The target was D-aminoacyl-tRNA deacylase from Archaea.

Target sequence: MPVLLFTSNNIASRNIAKMLIEKHGFIAKGENRWEKNGVALINTHAPSVLEVPTGFDTDYLLVLSSHKSKSGEKMLTAHFPGNWNEAKYGGDAKTLNVACGSRLKILVQELARANKTAWPVVMEADHHGPTCSVPIIFVEIGSTEEEWSDPAAAESVAVAVAASLMRNEKYESVLGIGGGHYAKEFTKLILETDCAVGHIAPKYTLDALDEAVFRQAIEKNVEPVKKVFVLKESTNRAHKRKIEEFCRMLGLEYAEMQDNPNAGKSNTRGIS

Starting binder sequence: DDDYFSDDEIERLRRRSRDNRDFRRARRGGTYVYTLGKKTSPDGTIYILRLWYFIHEDGSTTELFLDIVKRFP

All structures and binding outcomes described here were predicted by computation, and none was measured.

The first round made the change T31Y in the binder's first strand, where Thr31 hydrogen-bonded to the backbone of target Glu192 and rested against target Thr193. The variant scored far below the starting binder, which remained the working design. No reliable binding pose emerged. A likely reason is that tyrosine is too bulky for this spot and holds its hydroxyl too far out to replace threonine's.

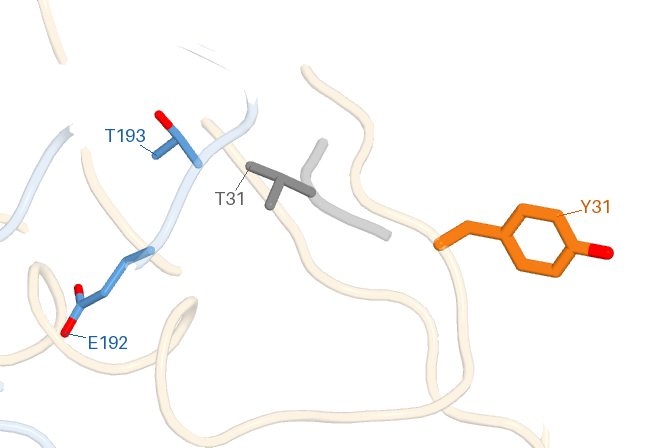
T31Y overlaid on the earlier pose beside target Glu192 and Thr193, with the old side chain gray, the new one orange and target residues blue. Only one of the repeated predictions is pictured each time, with dashes for its possible hydrogen bonds; only those that persist from model to model count as bonds in the text.

Round two combined I68Y and K70Y in the third strand. Binder Ile68 had a backbone hydrogen bond with target Glu256 and touched Gln258. Binder Lys70 lay against target Glu244 and Tyr254, making a salt bridge to the former and a backbone hydrogen bond to the latter. The modelled interaction became much weaker, and both changes were dropped. The binder could not be placed with confidence. Losing the salt bridge or crowding the paired strands with aromatic rings could each have been responsible.

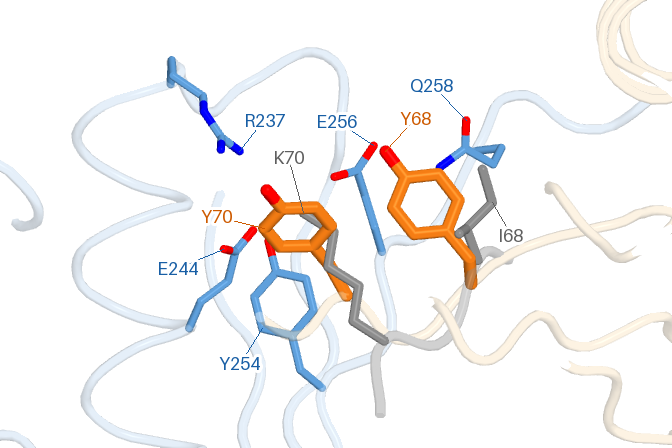
I68Y and K70Y overlaid on the earlier pose, with target Arg237, Glu244, Tyr254, Glu256 and Gln258.

Round three paired D67V with I68T. Binder Asp67 only grazed target Phe229 and the stretch from Ala255 to Gln258, while binder Ile68 contacted target Glu256 and Gln258. This variant scored above the working design and replaced it. Val67 now nestled against target Ala255 and Met257, and Thr68 kept the backbone bond to Glu256. Nearby, binder Leu64 gained a hydrogen bond from its backbone to target Lys188, and binder Phe65 gained contact with target Lys188 and Asp259, although binder positions 66 and 68 stopped packing against Gln258. Valine probably suits the nonpolar alanine and methionine better than a charged aspartate does, but neither change was tested alone.

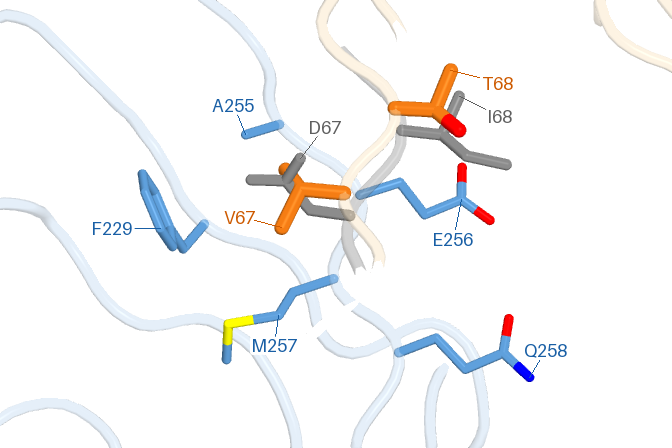
D67V and I68T with target Phe229 and Ala255 through Gln258.

In round four, the changes were T68V and V69L. Binder Thr68 held the backbone bond to target Glu256, and binder Val69 leaned on target Glu253. The result scored far below the working design and was set aside. With no trustworthy pose, the cause stayed uncertain: valine removed a hydroxyl at position 68, while leucine at 69 is larger than valine and less inclined to form a strand.

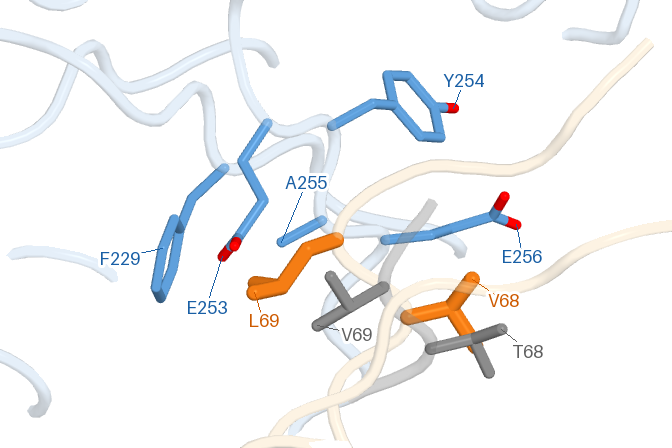
T68V and V69L overlaid on the earlier pose, with target Phe229 and Glu253 through Glu256.

Round five introduced F65T and L66R. Binder Phe65 sat among target Lys188, Leu189, Met257 and Asp259, and binder Leu66 shared a backbone hydrogen bond with target Gln258. Together the changes made the modelled interaction far weaker, so neither was kept. The prediction did not settle on a dependable pose. Threonine probably could not cover the surface that the phenyl ring had, though the new arginine may also have contributed.

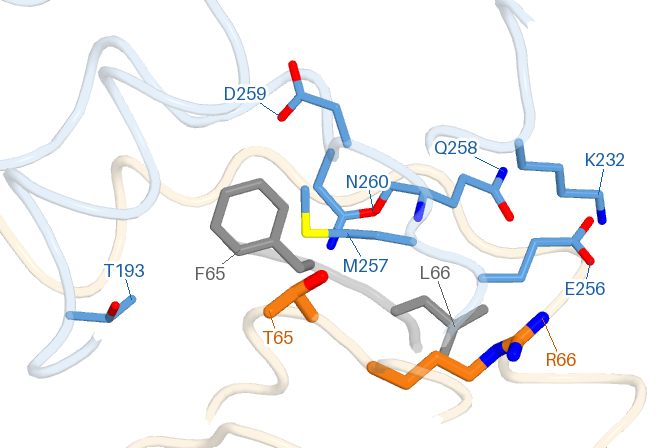
F65T and L66R overlaid on the earlier pose, with target Thr193, Lys232 and Glu256 through Asn260.

Round six tested T61V, at a third-strand threonine that had no lasting contact with the target. It scored far below the working design, and Thr61 stayed. There was no reliable pose, and the interface contacts do not explain the loss. Valine is close to threonine in shape, so the hydroxyl may matter to the binder's own structure.

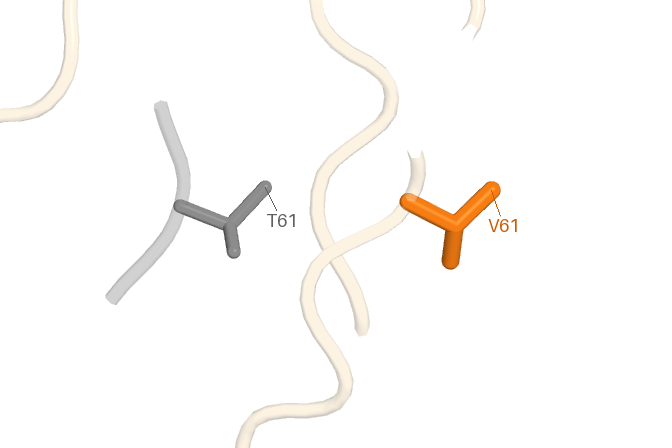
T61V overlaid on the earlier pose, with no target residue near enough to draw.

Round seven returned to binder Lys70, the partner of target Glu244 and Tyr254, with K70R. The variant scored about level with the working design, which kept its lysine. Arg70 preserved the lysine's contacts and added a salt bridge to target Glu256, while binder Val67 lost its packing against target Ala255. Either long, positive side chain seems to suit this acidic neighborhood, and the extra salt bridge brought no clear net gain.

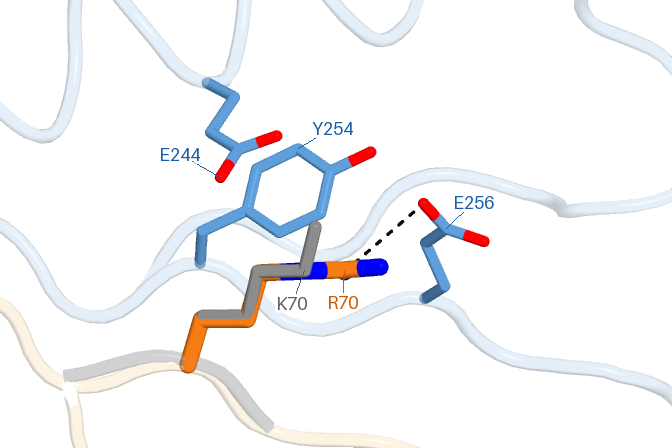
K70R with target Glu244, Tyr254 and Glu256.

Round eight moved to the binder's first helix with E11D, where Glu11 made no consistent contact with the target. The modelled interaction got stronger, and Asp11 joined Val67 and Thr68 in the working design. The new aspartate only brushed target Lys265. Attraction between their opposite charges may have helped, but so faint a contact does not really explain the gain.

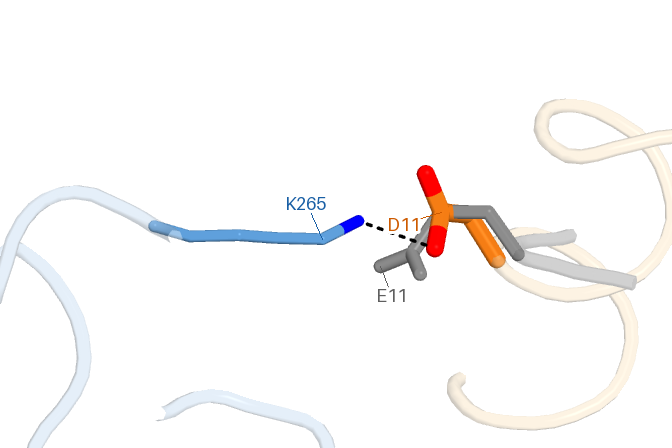
E11D with target Lys265.

Round nine applied T61V to the updated working design, in which Thr61 still lacked a steady target partner. Once again the variant scored far below the working design and was discarded. As before, it could not be confidently placed, suggesting that the sensitivity here did not depend on which acid occupied position 11.

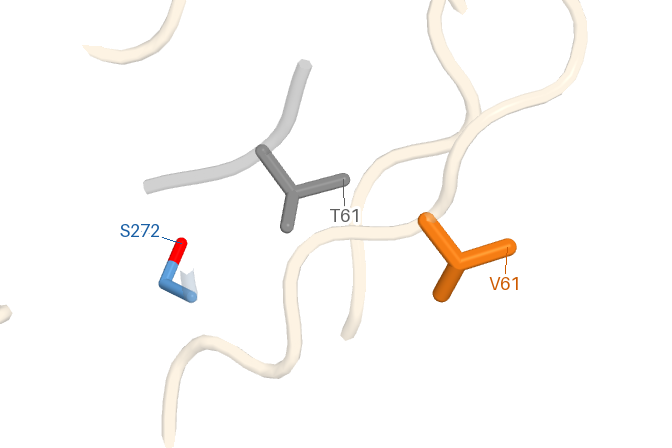
T61V overlaid on the earlier pose, with target Ser272.

Round ten brought together E63I and K70E. Binder Glu63 rested on target Pro261, and binder Lys70 still engaged target Glu244 and Tyr254. A much weaker modelled interaction followed, leaving the working design as it was. No convincing pose was found. Reversing the charge at position 70 would be expected to repel Glu244, although its effect cannot be separated from that of E63I.

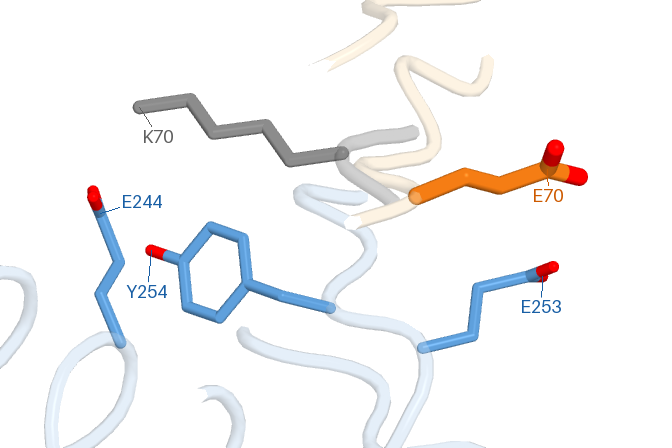
K70E overlaid on the earlier pose, with target Glu244, Glu253 and Tyr254.

Round eleven made S17A in the first helix, where Ser17 had no persistent contact with the target. The modelled interaction was essentially unchanged, and serine was retained. Ala17 found no steady partner either, so this position probably contributes little to the interface.

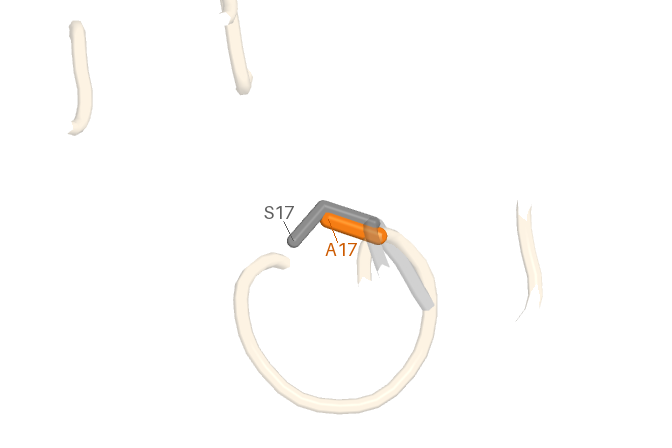
S17A, with no target residue near enough to draw.

Round twelve combined L64Y and L66F. Binder Leu64 lay against target Lys188 and Glu192, with its backbone hydrogen-bonded to Lys188 and Asn260, while binder Leu66 paired with the backbone of target Gln258. The variant scored far below the working design and was not carried forward. Tyr64 still touched Lys188 and Glu192 but lost those hydrogen bonds, whereas Phe66 kept its bond to Gln258. Binder Phe65 gained contact with target Thr193, and binder Trp52 lost contact with target Leu189. One or both larger rings may have nudged this part of the strand out of hydrogen-bonding position.

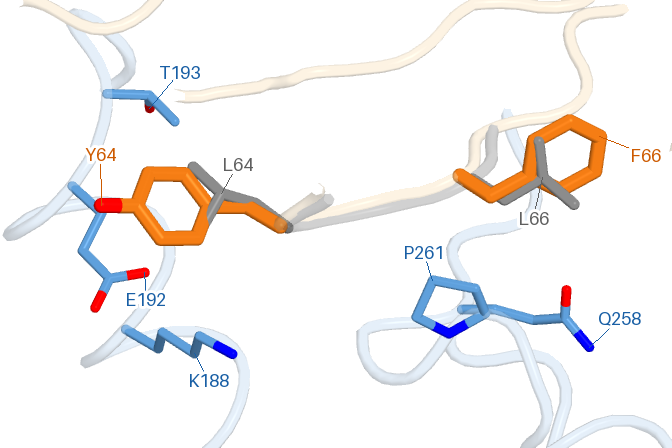
L64Y and L66F with target Lys188, Glu192, Thr193, Gln258 and Pro261.

Round thirteen tried L64E alone, replacing the same leucine beside target Lys188, Glu192 and Asn260. The modelled interaction weakened sharply, so Leu64 remained. Glu64 held no stable contact, and the binder shifted: its Thr31 traded the hydrogen bond with target Glu192 for bonds with Asp194, and its Phe65 lost target Asp259. Glutamate might look like a partner for Lys188, but Glu192 could repel it. A moderately sized nonpolar side chain probably fits better against the hydrocarbon portions of both.

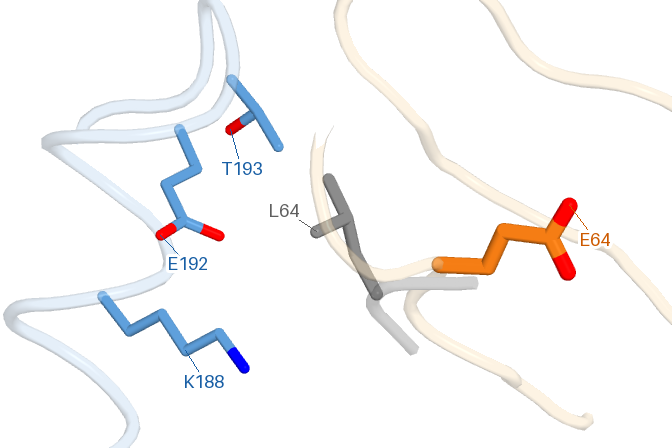
L64E with target Lys188, Glu192 and Thr193.

Round fourteen made T61D, again at the threonine without a regular target contact. This scored far below the working design, and the threonine was kept. Asp61 had no steady partner either, yet the pose moved. Binder Asp7 and Ile10 met target Pro261, binder Thr31 switched its hydrogen bond from target Glu192 to Asp194, and binder Leu64 lost its bond to target Lys188 and its packing against Glu192. Since both a nonpolar and a charged replacement fared poorly, threonine's combination of branching and a hydroxyl may help hold the strand in shape.

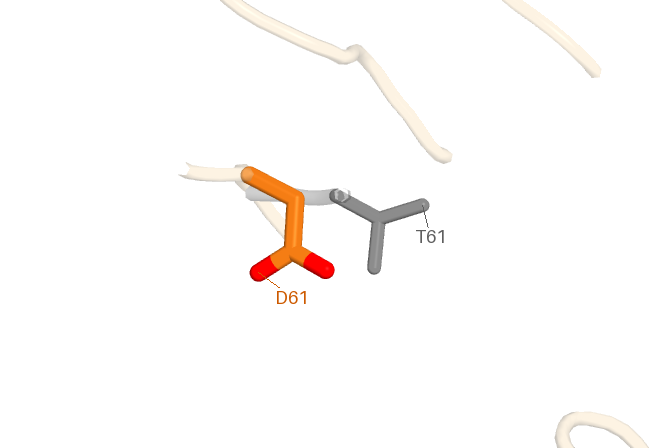
T61D with the old binder overlaid on the new pose and no target residue near enough to draw.

The best design overall came from round eight. It carried E11D, D67V and I68T, scored far above the starting binder and had a confidently predicted interface.

Final binder sequence: DDDYFSDDEIDRLRRRSRDNRDFRRARRGGTYVYTLGKKTSPDGTIYILRLWYFIHEDGSTTELFLVTVKRFP

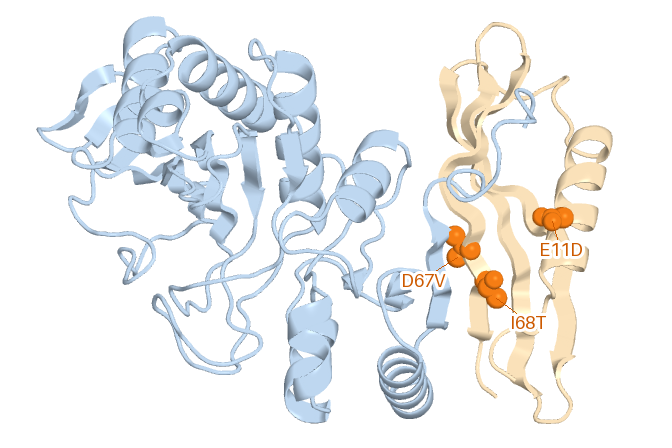
The whole final complex, with the target pale blue, the binder pale orange and the side chains changed by E11D, D67V and I68T as orange spheres.

For this target, the predictions favor a binder strand whose backbone at positions 64, 66, 68 and 70 pairs with target Asn260, Gln258, Glu256 and Tyr254, respectively. Along that strand, they favor leucine at 64 against target Lys188 and Glu192, phenylalanine at 65 against target Leu189 and Met257, and a small nonpolar valine at 67 against target Ala255 and Met257, accompanied by threonine at 68. Position 70 appears to need a positive side chain, lysine or arginine, facing target Glu244.

Around this core, the preferred model has a small, hydrogen-bonding threonine at binder position 31 and aspartate rather than glutamate at 11. It also places binder Trp52 against target Leu189, Thr193, Cys195 and Phe229, binder Arg71 against target Glu253, and binder Phe72 against target Glu244, Cys247, Arg248 and Tyr254, though these binder residues were never varied.

The predictions argue against tyrosine at 31, glutamate at 64, and valine or aspartate at 61, even though Thr61 makes no steady target contact. Less certainly, because the changes came in pairs, they also disfavor adding aromatic rings at 64, 66, 68 or 70, removing the ring at 65, lengthening Val69 and reversing the charge at 70.